User: How can a binder grip a site made mostly of loops, where small residues and aromatic rings lie among scattered charges? The target is the ferredoxin subunit of a non-heme iron oxygenase, and the binder is a 73-residue minibinder.

Target: MELLRLSTTKEVPPGEMHQFKIKGKELLVVNIDNHFYCLEARCTHAGAPLTEGTLDGDVLTCPWHGSRFRVTDGSIVGGPASKPLNTYKITIKDDQLFVEA

Starting binder: SAEIRAAIRADRGDLIDDLRWIRKLKAEIKALKKQGGSKKNRKQIRKLRKYLRSAKAYAPKLARRYRRHLRQQ

Folding the sequences together gives this model.
């Protein structure tokens, strides 16, 4: 719907996750081999800050109770979380990251 | 329906887990304080306090989800 500028692509290097707060939403941007994904930043189980978790390939592990999510589509890989993460569309233009939110 | 009942069970479980996590975080902070004021301990306490604030803030969200699904039953 609305394109919101987050950062440059260089500010989120490969293998890193960065949290952004924009228009009251907490968003997580993940760079996997220069492919950028955006998800909600809080674990659906108990609201853990997912930026504090670990990333192995395209699987994100929550730091509190170990829920696992696939970064590419937000789907659950492992519980205890039972709801997927919302995802948001990333658009890259002139080395700038935008999110539709 | 079976879907709504499953959602209710999941929401209740999530709320219980969050409340247990809050208790665990409080206990760990207390234990670190008893060990003294090392730089490492102070850094860990700040991290756990951030987690505690997040867990406490999320509990009302879980409660609202739970109540919403109960109304759909």
């Amino acid at each position: 719907m609305e394109l919101l500028r987050l950062s440059t692509t260089k500010e989120v290097p490969p293998g890193e996750m960065h949290q952004f707060k924009i228009k009251g939403k907490e968003l997580l941007v993940v760079n996997i081999d220069n492919h950028f994904y955006c998800l909600e930043a809080r674990c659906t189980h108990a609201g853990a800050p997912l930026t504090e978790g670990t990333l192995d390939g395209d699987v994100l592990t929550c730091p509190w109770h170990g829920s696992r999510f696939r970064v590419t589509d937000g789907s659950i890989v492992g519980g205890p979380a039972s709801k997927p993460l919302n995802t948001y569309k990333i658009t890259i233009k002139d080395d700038q990251l935008f999110v539709e939110a | 329906s079976a879907e709504i009942r499953a959602a209710i069970r999941a929401d209740r479980g999530d709320l219980i887990d969050d409340l247990r996590w809050i208790r665990k975080l409080k206990a760990e902070i207390k234990a670190l304080k008893k060990q003294g004021g090392s730089k490492k301990n102070r850094k860990q306490i700040r991290k756990l306090r951030k987690y505690l604030r997040s867990a406490k803030a999320y509990a009302p969200k879980l409660a609202r989800r739970y109540r919403r699904h109960l109304r759909q039953q």

Model: It has to cover the nonpolar patches while leaving polar groups a partner or access to water. Here the binder's helix 1 meets target His45, Ala46, Trp64, His65 and Lys83, while helix 2 reaches Arg42, Ala46, Gly47, Pro49, Glu52, Trp64 and Lys83. All structures and effects on binding are computed, with no experimental test. Each step is compared with the parent, the best design so far.

User: What does D14E do in helix 1?

Model: It is far inferior by the score. Binder Asp14 rests against target His45, whereas the glutamate variant cannot be placed reliably on the target. The charge is unchanged, so the extra methylene is the likely difficulty.

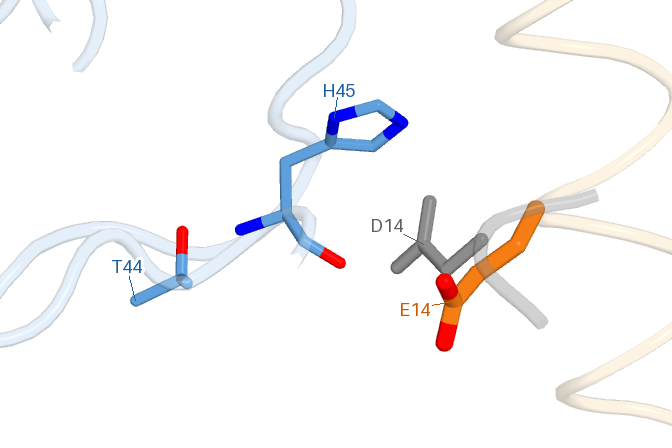
D14E near target Thr44 and His45, with the old side chain gray, the new one orange and target residues blue. Throughout, dashed lines are the polar contacts of just the one model drawn; the text goes by what most predictions agree on, which may be fewer bonds.

User: And the same exchange further along that helix, D18E?

Model: By the score, this too is far inferior. Binder Asp18 lies against target Ala46, and with glutamate no dependable binding arrangement emerges. Packing against so small a residue may leave little room for a longer chain.

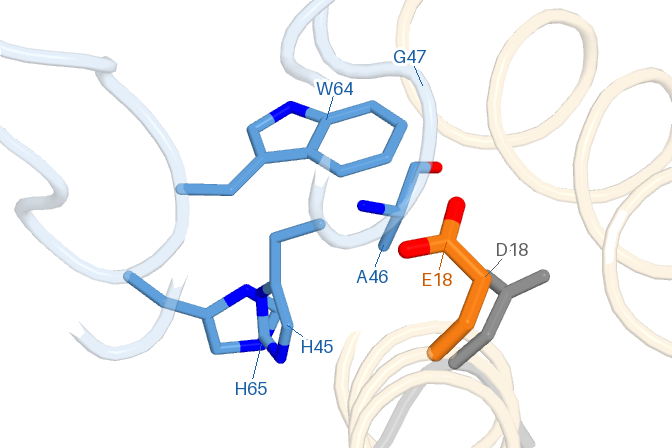
D18E overlaid on the parent's pose, with target His45, Ala46, Gly47, Trp64 and His65.

User: How does K50R fare in helix 2?

Model: It is superior by the score and becomes the parent. Binder Lys50 forms a salt bridge with target Glu52, and Arg50 preserves it. Arginine's broad guanidinium group may pair with the carboxylate in a more favorable geometry.

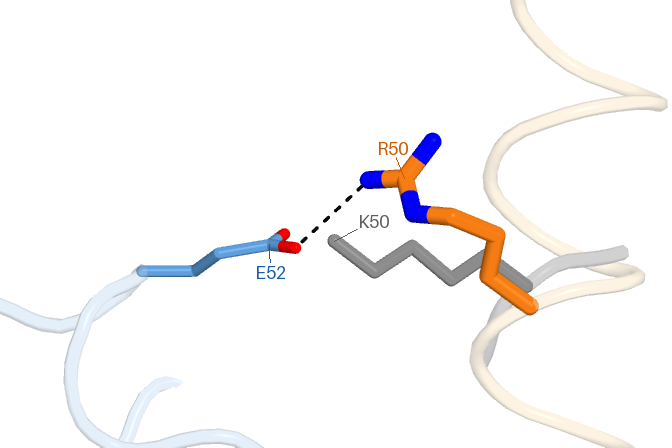
K50R beside target Glu52.

User: What about removing a charge with D14Q?

Model: The variant is far inferior by the score. Where binder Asp14 touches target His45, glutamine leaves the whole placement uncertain. Glutamine and glutamate have similar lengths but different charges, which points to size as the problem.

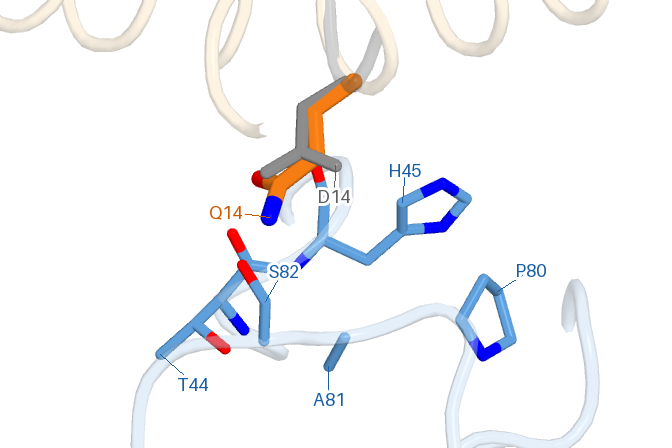
D14Q overlaid on the parent's pose, with target Thr44, His45, Pro80, Ala81 and Ser82.

User: What happens with Y51K in helix 2?

Model: The score marks it as far inferior. Binder Tyr51 fits against target Pro49, Glu52 and Trp64 and hydrogen-bonds to Glu52. Lysine could in principle pair with that acid, yet no convincing complex results, perhaps because a flexible, charged chain cannot replace the ring's flat surface.

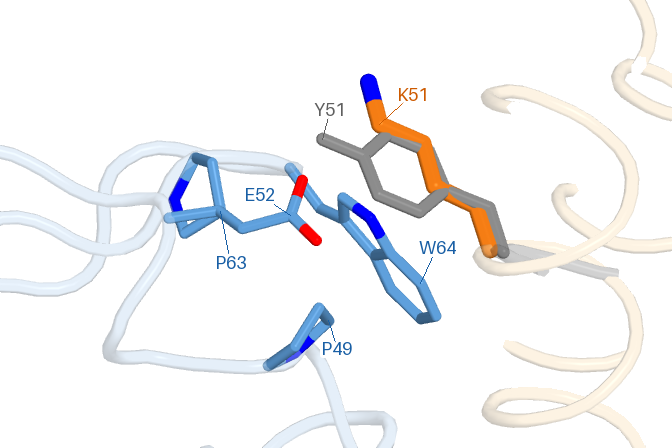
Y51K overlaid on the parent's pose, with target Pro49, Glu52, Pro63 and Trp64.

User: And Y58H, exchanging one ring for another in helix 2?

Model: That is far inferior by the score. Binder Tyr58 covers target Thr44, Ala46 and Gly47 and hydrogen-bonds to the Thr44 backbone. The histidine variant has no reliable placement, and its smaller, more polar ring may cover this patch poorly.

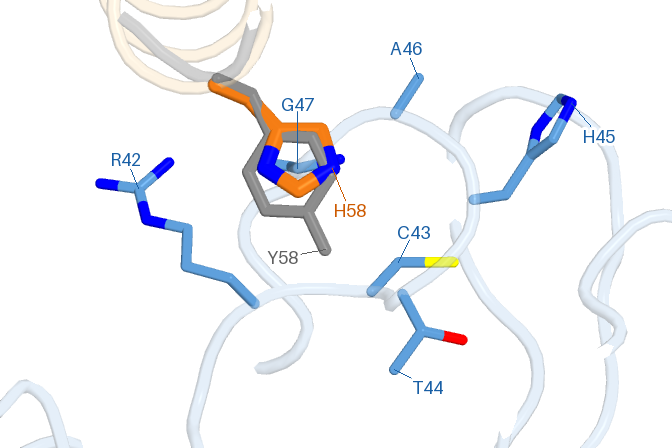
Y58H overlaid on the parent's pose, with target Arg42 through Gly47.

User: What does the double mutation Y51Q/S54M do to helix 2?

Model: The pair is inferior by the score and is not kept. Binder Gln51 still touches target Trp64 but loses tyrosine's contacts with Pro49 and Glu52. Binder Ser54 hydrogen-bonds to target Arg42 and touches Trp64, while Met54 has a backbone hydrogen bond with Arg42 and lies against Arg42, Pro49 and Trp64. Losing the ring may outweigh that added packing, though this step cannot separate the two effects.

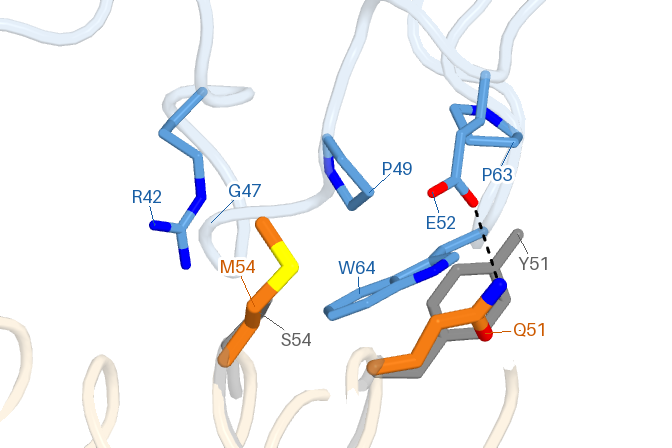
Y51Q/S54M with target Arg42, Gly47, Pro49, Glu52, Pro63 and Trp64.

User: Back in helix 1, how does D14A compare?

Model: It is inferior by the score, though less severely than the longer replacements. Binder Ala14 only grazes target His45, against which aspartate packs. Alanine probably fits but offers too little contact or polarity.

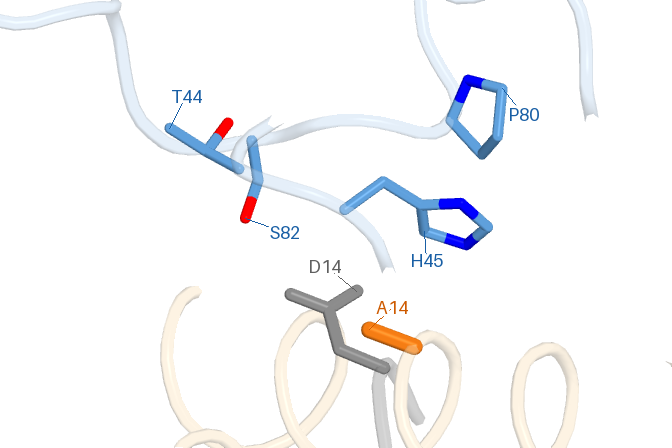
D14A with target Thr44, His45, Pro80 and Ser82.

User: What about R65Y in helix 2?

Model: The two designs are about level by the score, so the parent stays. Binder Arg65 sits against target Lys83, bringing positive charges together. Tyr65 keeps the packing without the charge, and binder Asp14 gains a salt bridge to Lys83. These contacts look favorable and do not explain the lack of improvement.

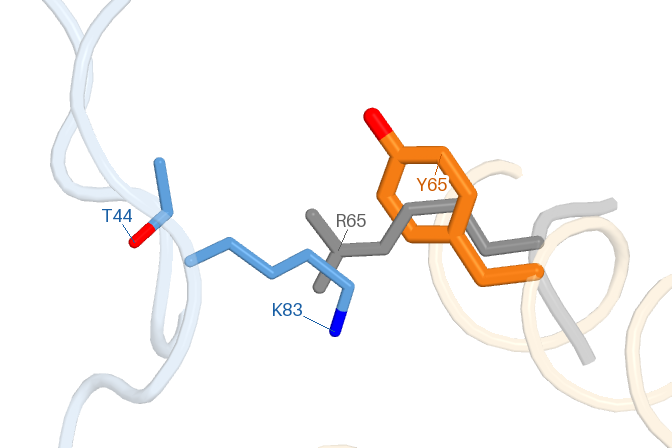
R65Y with target Thr44 and Lys83.

User: And L62V, on the same helix?

Model: By the score, it is far inferior. Binder Leu62 and Val62 both merely brush target His45, so the contacts do not account for this. Valine is less suited to helices and might disturb the binder's own packing, but that is conjecture.

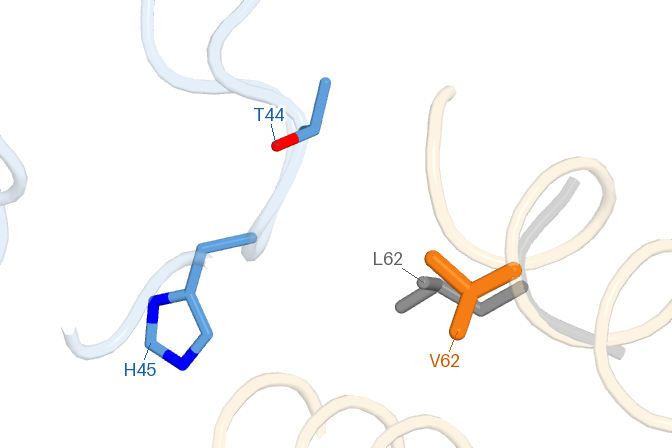
L62V with target Thr44 and His45.

User: What does D14S give?

Model: It is comparable by the score, and Asp14 stays. Binder Ser14 maintains the packing against target His45, while the close approach of charges between binder Arg65 and target Lys83 disappears. Taken together, the replacements suggest that position 14 needs a short polar side chain, with the negative charge optional.

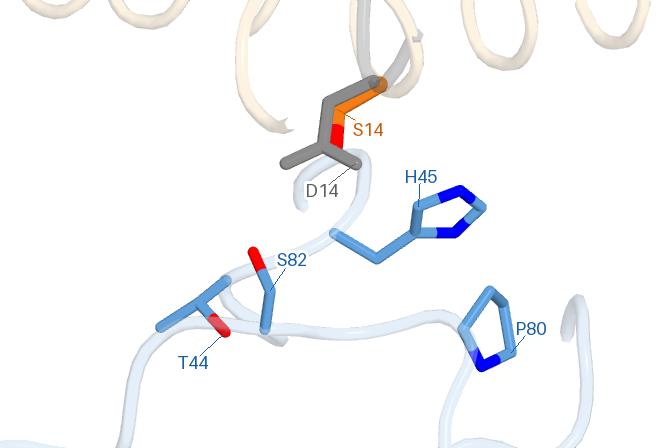
D14S with target Thr44, His45, Pro80 and Ser82.

User: How does W21Y/S54M fare, with mutations in helices 1 and 2?

Model: This pair is superior by the score, and both mutations join Arg50 in the parent. Binder Tyr21 meets target Trp64 and His65, as tryptophan does. Met54 gives up serine's hydrogen bond to target Arg42 but extends the packing from Trp64 to Arg42 and Pro49. The wider coverage may help, although neither mutation appears alone, so the credit belongs to the pair.

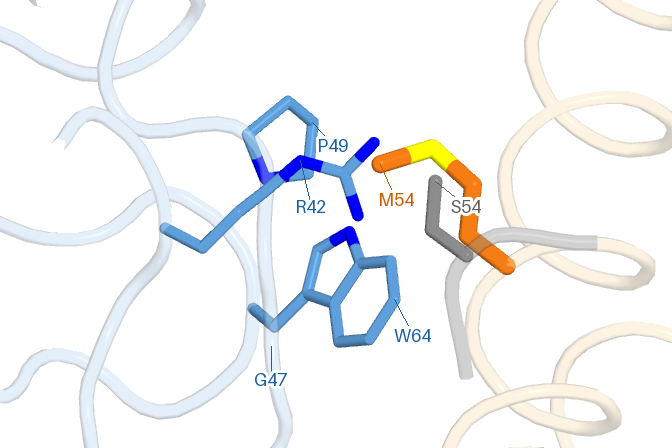
S54M with target Arg42, Gly47, Pro49 and Trp64.

User: What is the effect of R65H on this parent?

Model: It is roughly equivalent by the score and is not carried forward. Binder Arg65 is near the like charge of target Lys83, whereas His65 makes no persistent target contact. Binder Asp14 again gains a salt bridge to Lys83. Two neutral results suggest that position 65 matters little.

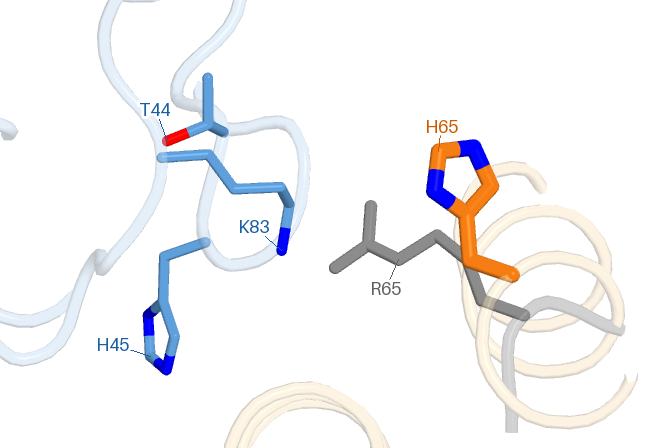
R65H with target Thr44, His45 and Lys83.

User: What about Y58M?

Model: Methionine is superior by the score and enters the parent. Binder Met58 covers target Ala46 and Gly47, just as Tyr58 does in the preceding design, so the contacts alone do not explain the gain. A flexible nonpolar chain may mold to this small-residue patch better than a rigid ring, which would also fit histidine's poor showing.

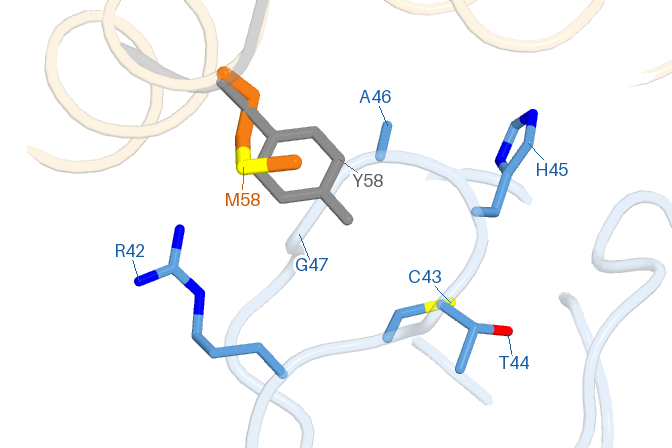
Y58M with target Arg42 through Gly47.

User: How does D18E behave in this background?

Model: Once more it is far inferior by the score. Binder Asp18 still rests on target Ala46, and the glutamate variant again lacks a trustworthy placement. The changes elsewhere apparently make no room for it.

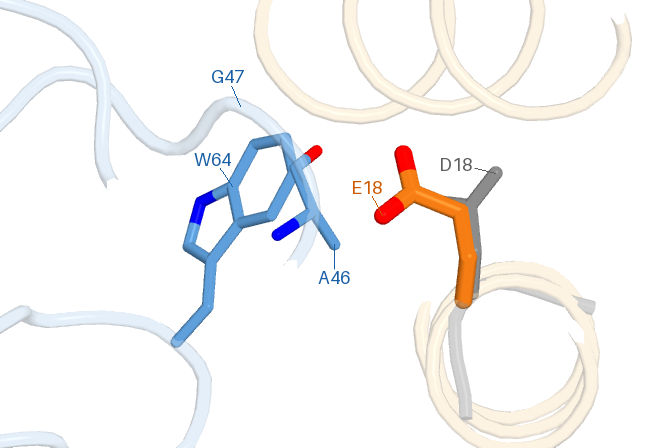
D18E overlaid on the parent's pose, with target Ala46, Gly47 and Trp64.

User: And D18T/Y51L?

Model: The combination is far inferior by the score. In the parent, Asp18 touches target Ala46, and Tyr51 engages target Pro49, Glu52 and Trp64. The variant has no well-defined arrangement on the target. Threonine adds a branch and removes a charge, while leucine lacks the ring and the hydroxyl for bonding to Glu52. Either or both could be responsible.

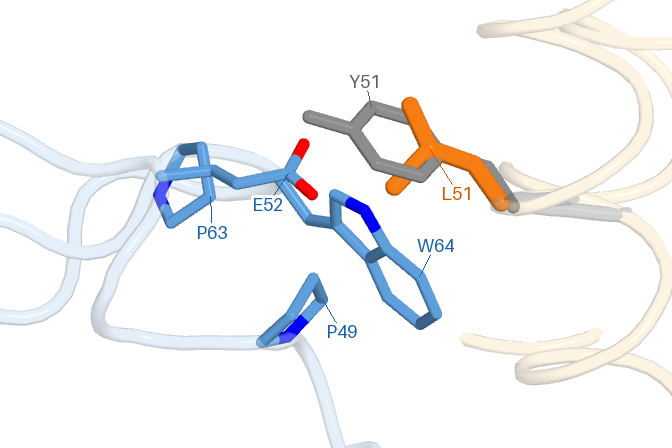
Y51L overlaid on the parent's pose, with target Pro49, Glu52, Pro63 and Trp64.

User: What does Y51K do on the current parent?

Model: It remains far inferior by the score. Replacing binder Tyr51, with its packing on target Pro49 and Trp64 and its hydrogen bond to Glu52, again leaves the complex uncertain. Binder Met54 also touches Pro49 and Trp64, but it seems unable to compensate.

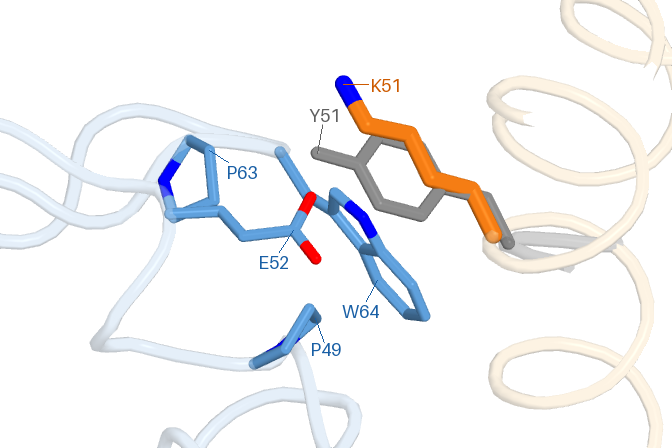
Y51K overlaid on the parent's pose, with target Pro49, Glu52, Pro63 and Trp64.

User: What happens with M54V/A55V in helix 2?

Model: By the score, the pair is far inferior. In the parent, Met54 spans target Arg42, Pro49 and Trp64, and Ala55 sits against Trp64. The variant is modeled in a different position, with Val54 against target Leu3 and Arg5, and Val55 against target Phe98. Adjacent branched residues may fit poorly beside Trp64 or strain the helix, but their separate effects are unknown.

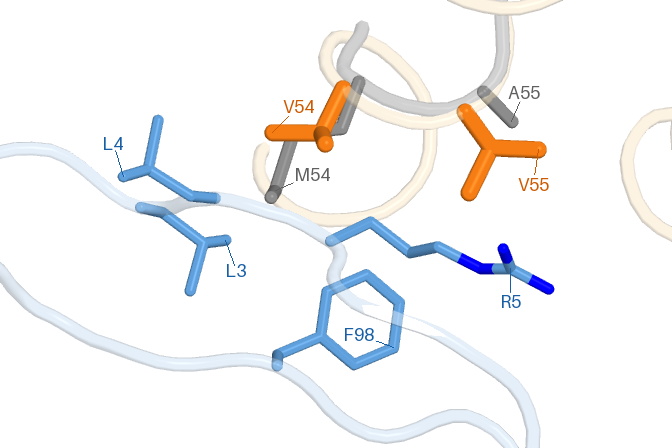
M54V/A55V with the parent overlaid on the variant's pose, showing target Leu3, Leu4, Arg5 and Phe98.

User: Which design is best overall?

Model: The one carrying W21Y/K50R/S54M/Y58M. It is far superior to the starting binder by the score, and its interface is predicted with confidence.

Final binder: SAEIRAAIRADRGDLIDDLRYIRKLKAEIKALKKQGGSKKNRKQIRKLRRYLRMAKAMAPKLARRYRRHLRQQ

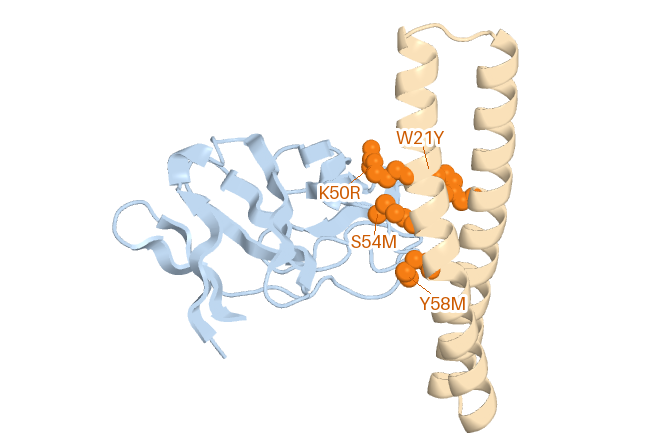
The whole final complex, with the target pale blue, the binder pale orange and side chains that differ from the start as orange spheres.

User: What does this target want from a binder?

Model: On helix 1, the predictions favor short polar side chains facing target His45 and Ala46: aspartate or serine at binder position 14 and aspartate at 18. An aromatic residue at 21 meets target Trp64 and His65. Binder Asp11 forms a salt bridge with target Lys83, and binder Asp17 hydrogen-bonds to His45, though neither is varied here.

On helix 2, they favor arginine at 50 for target Glu52, and tyrosine at 51 to combine packing on target Pro49 and Trp64 with a hydrogen bond to Glu52. Flexible nonpolar chains suit the neighboring loops: methionine at 58 over target Ala46 and Gly47, and methionine at 54 when accompanied by binder Tyr21. Binder position 65 tolerates both tyrosine and histidine.

The predictions argue against lengthening binder residues 14 or 18, trimming 14 to alanine, giving up the ring at 51, or placing histidine at 58. They also disfavor valines at 54 and 55 together, and valine at 62, even though that position hardly reaches the target.